The target is a bacterial glutaredoxin domain-containing protein.

Target sequence: MSTEQFPHRIVILPARRCRRSRKIMQYLDERGIPYTRIPLETDEGVAIAQRYNMRASPGILVDGVSHNPFEILDPDRCRVDEEKARALFGPHRGQ

Starting minibinder sequence: NSLAEGMTEPERERARIEYTDQTVDGLQAGDAAAAVRAFRLFLQVANEKQYRQVVADLRQMDKKSGLFEKVKAAALQ

Predicted structure:
């Protein structure tokens, strides 16, 4: 299996017209957390989504591990849950 | 390819994600009709493995409401 390397440990694969994608990228941008953006509308984005078996948008990779966006969103309001997002995106969590 | 005539594999992948997203949007809005429509489209572009994975995801997401089970039942008629 080929090893994929990205410039940042966090990779976001947003979809056009996806509120979840916008909210998650906004969360990262507001906190200065670097990430690589690869839109699902591109051939590269689709290839990554297929490789990691991504099923919903945005696709999320953290340290090469795929995560479902619903892990960090408040289901009622499409809001980023701060505690869950810090656990997922933080460089070190209570270690 | 037999699940979505005339679609390439990349086209099916994009559609599968889009229809899953639309199903989620319908469920979160409490719009059963929209969710049924979207889930029926998903069924046309998913194989058995992909179907099982998305069903598991949606059951976990919608565990307390029970709306997804009604949507799934309606879509599979």
């Amino acid at each position: 299996m080929s090893t994929e390397q990205f410039p940042h440990r966090i990779v976001i694969l947003p979809a056009r017209r996806c509120r979840r994608s916008r909210k998650i990228m906004q969360y990262l941008d507001e906190r200065g957390i670097p990430y690589t953006r690869i839109p699902l509308e591109t051939d590269e984005g689709v290839a990554i989504a297929q490789r990691y078996n991504m099923r919903a948008s945005p696709g999320i990779l953290v340290d090469g591990v795929s995560h479902n966006p619903f892990e960090i969103l408040d289901p009622d309001r499409c809001r980023v849950d701060e505690e869950k997002a810090r656990a997922l995106f933080g460089p070190h969590r209570g270690q | 390819n037999s699940l979505a005539e005339g679609m390439t594999e990349p086209e099916r992948e994009r559609a599968r994600i889009e229809y899953t997203d639309q199903t989620v949007d319908g469920l979160q809005a409490g719009d059963a009709a929209a969710a049924v429509r979207a889930f029926r489209l998903f069924l046309q572009v998913a194989n058995e493995k992909q179907y099982r994975q998305v069903v598991a995801d949606l059951r976990q997401m919608d565990k307390k409401s029970g709306l997804f089970e009604k949507v799934k039942a309606a879509a599979l008629q």

All structures and binding outcomes described here are computed predictions, and none has been measured.

## Mutant 1: positions 10 and 21

If P were changed to K at position 10 and D to E at position 21, binding would probably be severely compromised. Both sit in the binder's first helix. P10 only grazes target V46 and Q50, whereas D21 forms a salt bridge with target R20 and hydrogen bonds to target S57, including its backbone. The longer glutamate may not fit that arrangement, but the mutant has no reliable pose, and either change could be responsible.

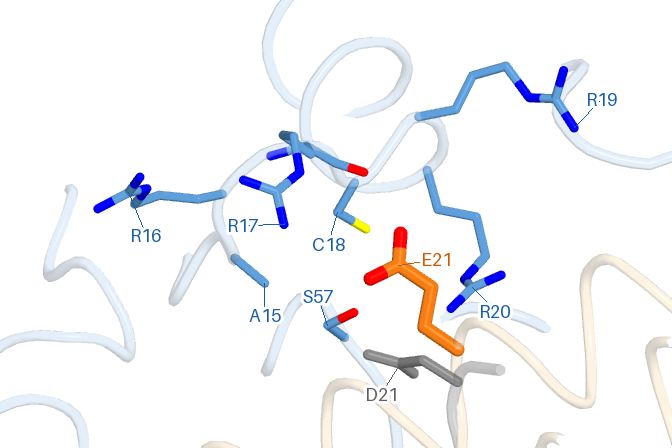
D to E at binder position 21 near target R20 and S57, with the old side chain gray, the new one orange and target residues blue. Each close-up shows one of several predicted models, with close polar atoms joined by dashes; only those that persist from model to model count as bonds in the text.

## Mutant 2: positions 10 and 25

The mutant with P to A at position 10 and D to L at position 25 is a weaker predicted binder than the starting design. Binder D25, a helical turn beyond D21, also pairs with target R20. Leucine cannot form that salt bridge, a plausible cost, though the alanine may contribute and the model finds no dependable pose.

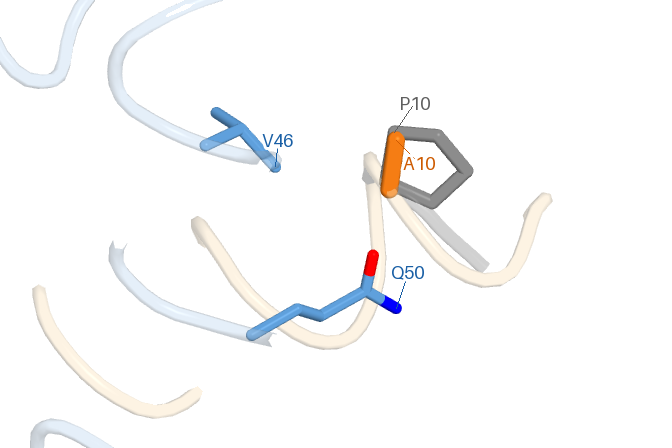
P to A at binder position 10, with target V46 and Q50.

## Mutant 3: positions 10 and 14

With P to K at position 10 and R to E at position 14, the binder's predicted hold loosens sharply. Binder R14, in the first helix, originally rests against target V46. Glutamate would bring a negative charge near target E41 and D43, which could repel it. The pose is uncertain, and the two changes cannot be separated here.

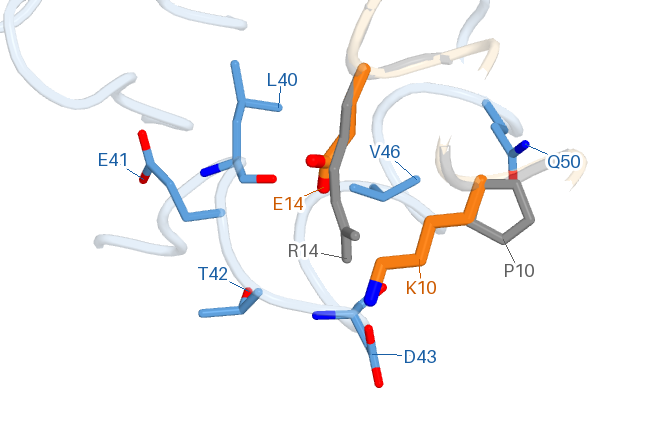
R to E at binder position 14 and P to K at position 10, laid onto the earlier pose beside target E41, D43, V46 and Q50.

## Mutant 4: positions 10 and 28

Predicted binding after P to L at position 10 and Q to D at position 28 is on par with that of the starting design, which is kept. Binder L10 packs against target V46, but binder I17 loses its contact with target L40. Farther along the first helix, Q28 skims target R20, F70 and P75, while D28 only brushes target C78. Small gains and losses may cancel.

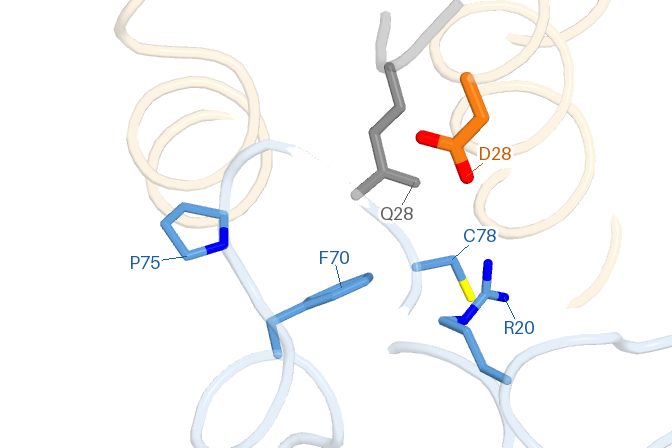
Q to D at binder position 28, with target R20, F70, P75 and C78.

## Mutant 5: positions 13 and 57

Changing E to Q at position 13 and D to L at position 57 would probably impair binding greatly. Binder E13 lies against target V46 and Q50, and D57, in the binder's third helix, forms a salt bridge with target R55. Glutamine keeps the shape of glutamate, whereas leucine removes a charge pair. That makes L57 the likelier cause, although no trustworthy pose emerges to support this.

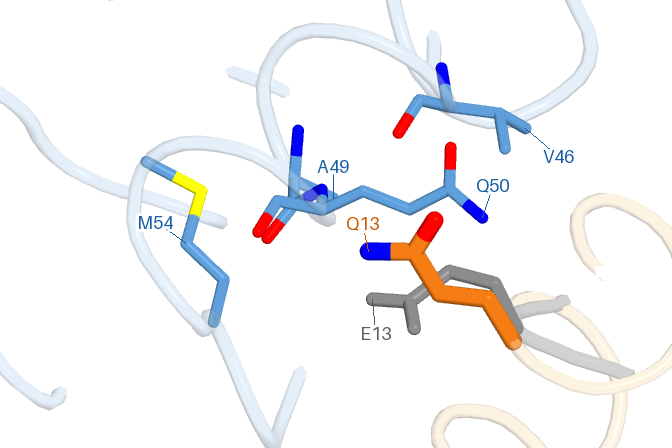
E to Q at binder position 13, laid onto the earlier pose near target V46, A49 and Q50.

## Mutant 6: position 13

The mutant with E to M at position 13 is predicted to be a much stronger binder than the starting design. Methionine keeps the contacts with target V46 and Q50 and adds target A49. This largely nonpolar helical surface probably suits a greasy side chain better than a carboxylate, which is costly to strip of water. Elsewhere, binder P10 settles against target V46, D21 gains a backbone hydrogen bond with target R20, and V24 packs against that arginine. This becomes the best design so far.

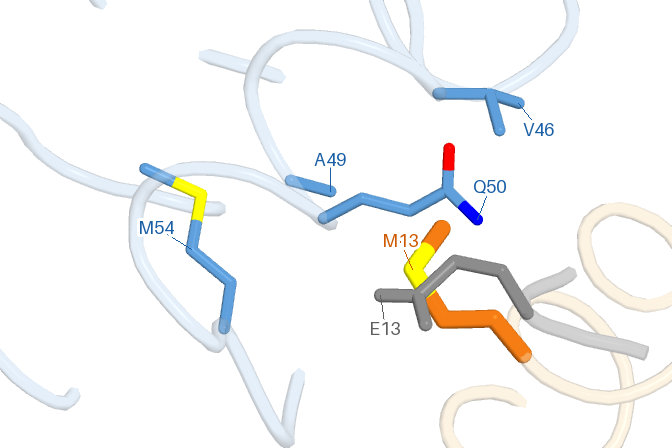
E to M at binder position 13, with target V46, A49, Q50 and M54.

## Mutant 7: position 9

With E to R at position 9, the modelled hold on the target loosens, so E9 stays. Either residue, early in the first helix, makes only glancing contact with target Q50, and binder K64 even gains a salt bridge with target D76. The contacts do not explain the loss.

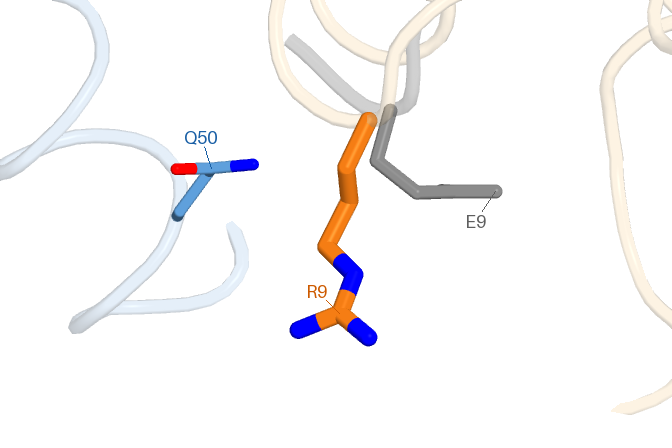
E to R at binder position 9, with target Q50.

## Mutant 8: positions 17 and 28

Expected binding after I to L at position 17 and Q to K at position 28 is far worse than that of the best design so far. Binder I17, midway along the first helix, nestles against target L40, R55, A56 and S57, and leucine's different branching may fit poorly. Lysine would also put a positive charge near target R20 and R77. Either could matter, and the mutant cannot be placed with confidence.

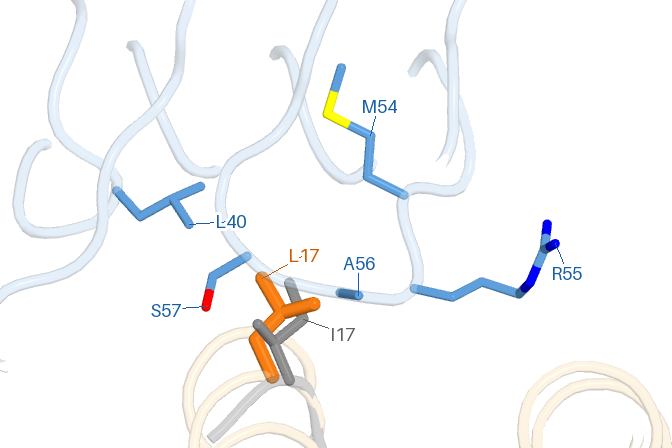
I to L at binder position 17, with target L40, R55, A56 and S57.

## Mutant 9: position 28

If Q were changed to L at position 28, binding would probably be about the same. Binder Q28 lightly touches target R20 and the stretch from D74 to C78, while leucine packs against target P75 and C78. Nonpolar contact alone seems to earn little here, and the change is not carried forward.

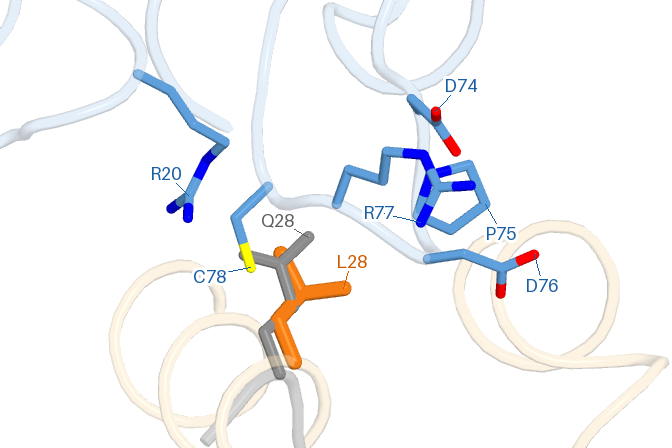
Q to L at binder position 28, with target R20, P75 and C78.

## Mutant 10: positions 25 and 53

The mutant with D to E at position 25 and Q to M at position 53 is a far weaker predicted binder than the best design so far. Binder E25 keeps its charge but loses the salt bridge with target R20, and the contacts D21 and V24 had gained there disappear. In the third helix, M53 lies against target N53 and R55 but lacks glutamine's hydrogen bond to N53. Both losses may count.

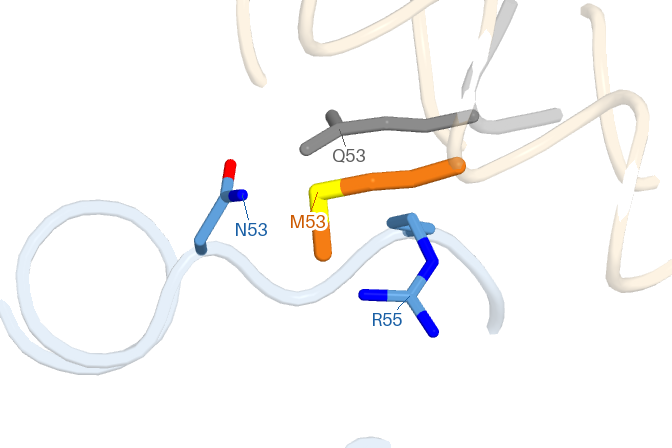
Q to M at binder position 53, with target N53 and R55.

## Mutant 11: position 14

With R to E at position 14 alone, the predicted hold loosens greatly. Binder R14 packs against target E41 and V46, whereas glutamate hardly reaches them or target L40. Lost packing and repulsion from target E41 are the likely reasons. This change could by itself account for the result of mutant 3.

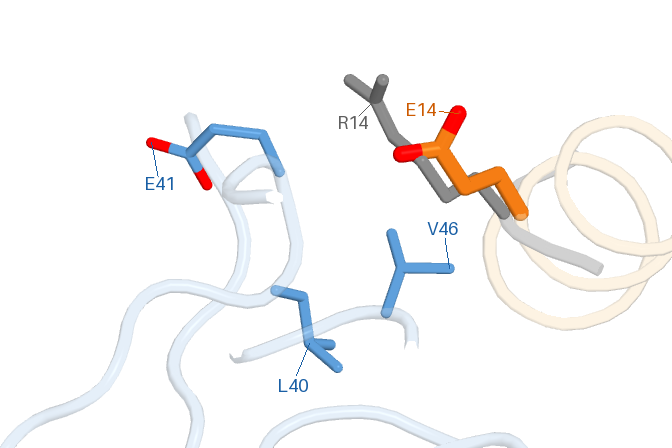
R to E at binder position 14, with target L40, E41 and V46.

## Mutant 12: positions 1 and 28

Modelled binding after N to S at position 1 and Q to E at position 28 is better than that of the best design so far. Binder E28 replaces glutamine's faint contacts with salt bridges to target R19 and R20 and packing against target C78, though binder D21 no longer packs against target S57. Position 1, in the terminal loop, has no steady target contact either way, so the glutamate is the likelier source of the gain. It may reach arginines that the shorter aspartate of mutant 4 did not. Both changes are kept.

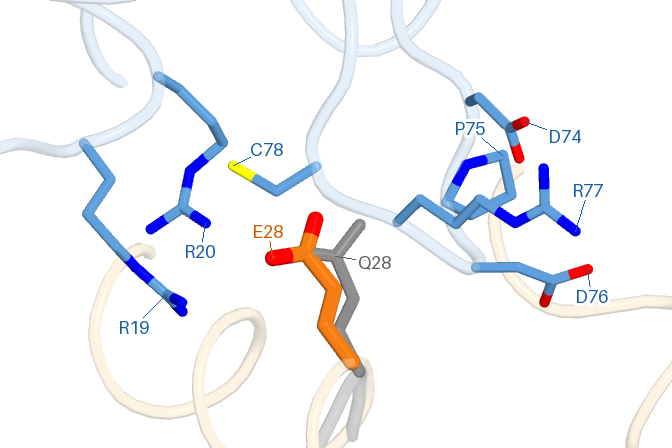
Q to E at binder position 28, with target R19, R20 and C78.

## Mutant 13: positions 13 and 53

If M were changed to F at position 13 and Q to E at position 53, binding would probably improve. Binder F13 covers target A49 and Q50 but gives up V46. Binder E53 keeps the hydrogen bond to target N53 and the packing against target R55, whose charge may favor an acid nearby. Binder M61 gains contact with target P75, while I17 loses target S57. Neither change can be credited alone, and both enter the best design so far.

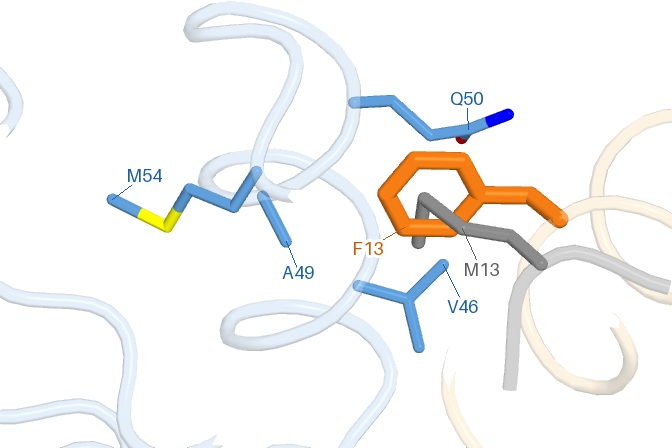
M to F at binder position 13, with target V46, A49, Q50 and M54.

## Mutant 14: positions 14 and 53

The mutant with R to W at position 14 and E to D at position 53 is computed to bind much more weakly than the best design so far. Binder W14 lies against target L40 and E41, without arginine's hydrogen bond to the E41 backbone or its contact with V46. Binder D53 still meets target R55 but seems too short to bond with target N53. The binder also loses its links from E28 to target R20, D57 to target N68 and M61 to target P75.

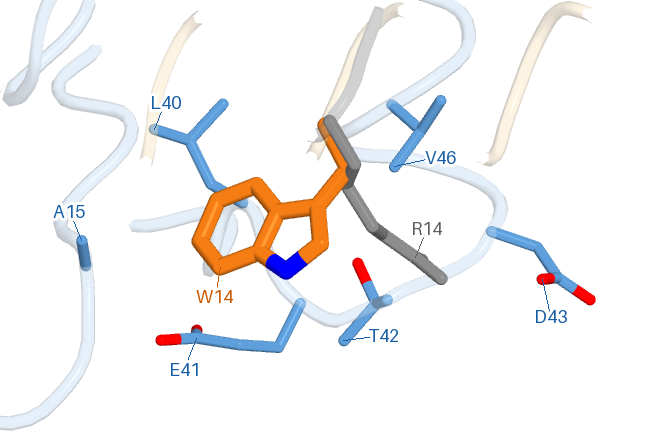
R to W at binder position 14, with target L40, E41 and V46.

## Mutant 15: positions 9 and 28

With E to L at position 9 and E to L at position 28, the expected hold loosens. Binder position 9 only brushes target Q50, before and after. Binder L28 keeps the contact with target C78 but forfeits the salt bridge with target R20, and binder M61 leaves target P75. The lost charge pair fits mutants 9 and 12, although mutant 7 shows that position 9 can matter too.

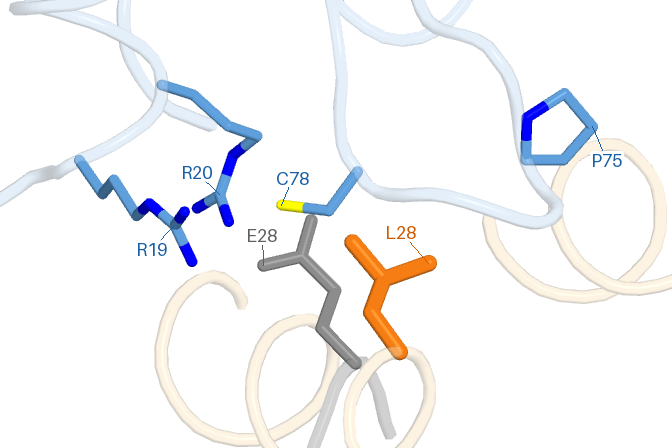
E to L at binder position 28, with target R19, R20, P75 and C78.

## Mutant 16: position 13

Predicted binding after F to G at position 13 is far worse than that of the best design so far. Glycine leaves nothing to cover target A49 and Q50, and it tends to destabilize helices. The binder adopts a different pose, with G13 just touching target P75, which suggests that a bulky side chain here helps fix its orientation.

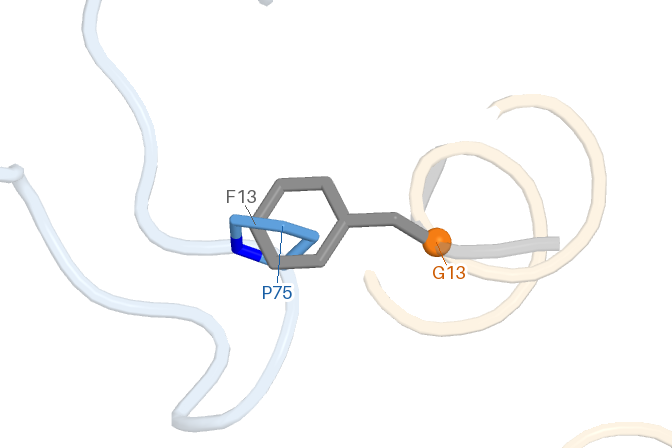
F to G at binder position 13, with the old binder laid onto the new pose near target P75.

## Mutant 17: positions 28 and 53

Changing E to G at position 28 and E to Y at position 53 would probably weaken binding severely. Binder G28 loses target R20 and C78 and merely grazes target R77. Binder Y53 packs against target R55 without the hydrogen bond to target N53, and binder M61 loses target P75. Both helices give up a polar anchor, so the cost may be shared.

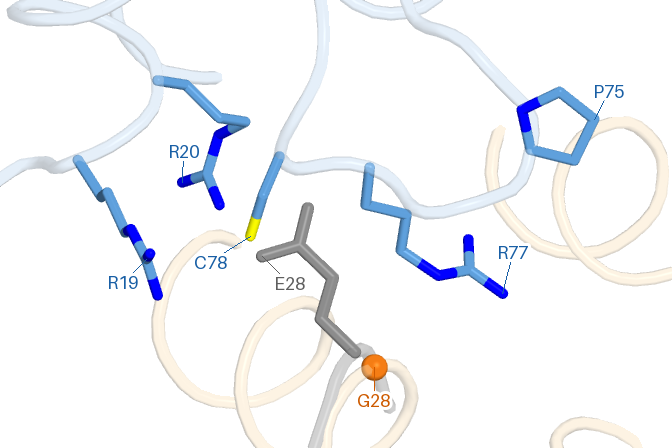
E to G at binder position 28, with target R20, R77 and C78.

## Mutant 18: positions 53 and 57

The mutant with E to Q at position 53 and D to E at position 57 is a weaker predicted binder than the best design so far. Binder E57 keeps the salt bridge with target R55 and the hydrogen bond to target N68, but its packing moves from target F70 to R55. Binder Q53 rests on target R55 without bonding to target N53. Glutamine made that bond in earlier designs, so the longer neighbor at position 57 may be disturbing it.

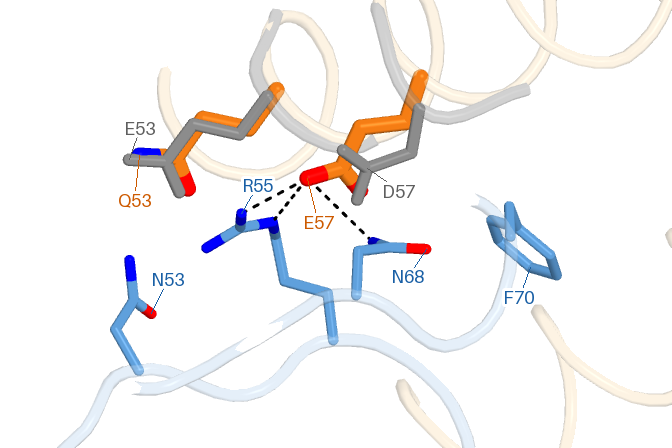
D to E at binder position 57 and E to Q at position 53, with target N53, R55, N68 and F70.

## What the target wants

The best design overall is mutant 13, with a confidently modelled interface and far better predicted binding than the start. It carries N to S at position 1, E to F at position 13, Q to E at position 28 and Q to E at position 53.

Final sequence: SSLAEGMTEPERFRARIEYTDQTVDGLEAGDAAAAVRAFRLFLQVANEKQYREVVADLRQMDKKSGLFEKVKAAALQ

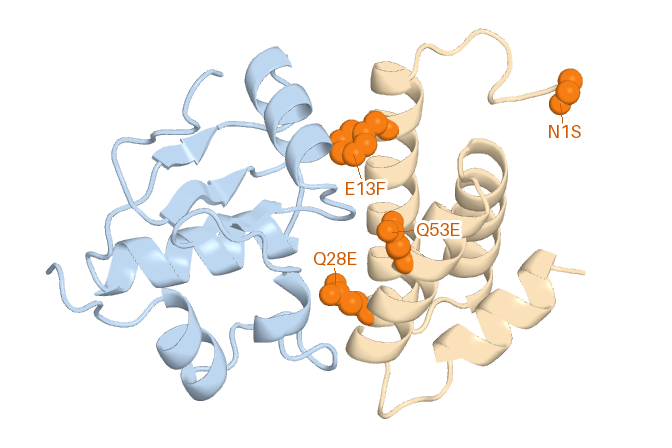
The final complex, with the target pale blue, the binder pale orange and the side chains that differ from the start as orange spheres.

On the binder's first helix, the predictions favor a large nonpolar residue, F or M, at position 13 against target A49 and Q50, and arginine at position 14 beside target E41 and V46. They also favor acids around target R20: D21, which also bonds to target S57, D25 and E28. Binder I17 and V24 supply nonpolar packing, against target R55 and A56 and target R20 and F70 respectively.

On the third helix, the favored arrangement has E53 hydrogen bonding to target N53 and D57 pairing with target R55 and bonding to target N68. Binder V54 packs against target R55, and M61 against target F70 and P75, though neither was varied.

The predictions argue against glycine at position 13, glutamate at position 14 and arginine at position 9. With less certainty, because these changes came in pairs, they also disfavor replacing I17, removing the interface acids or altering their length, and losing the hydrogen bond to target N53.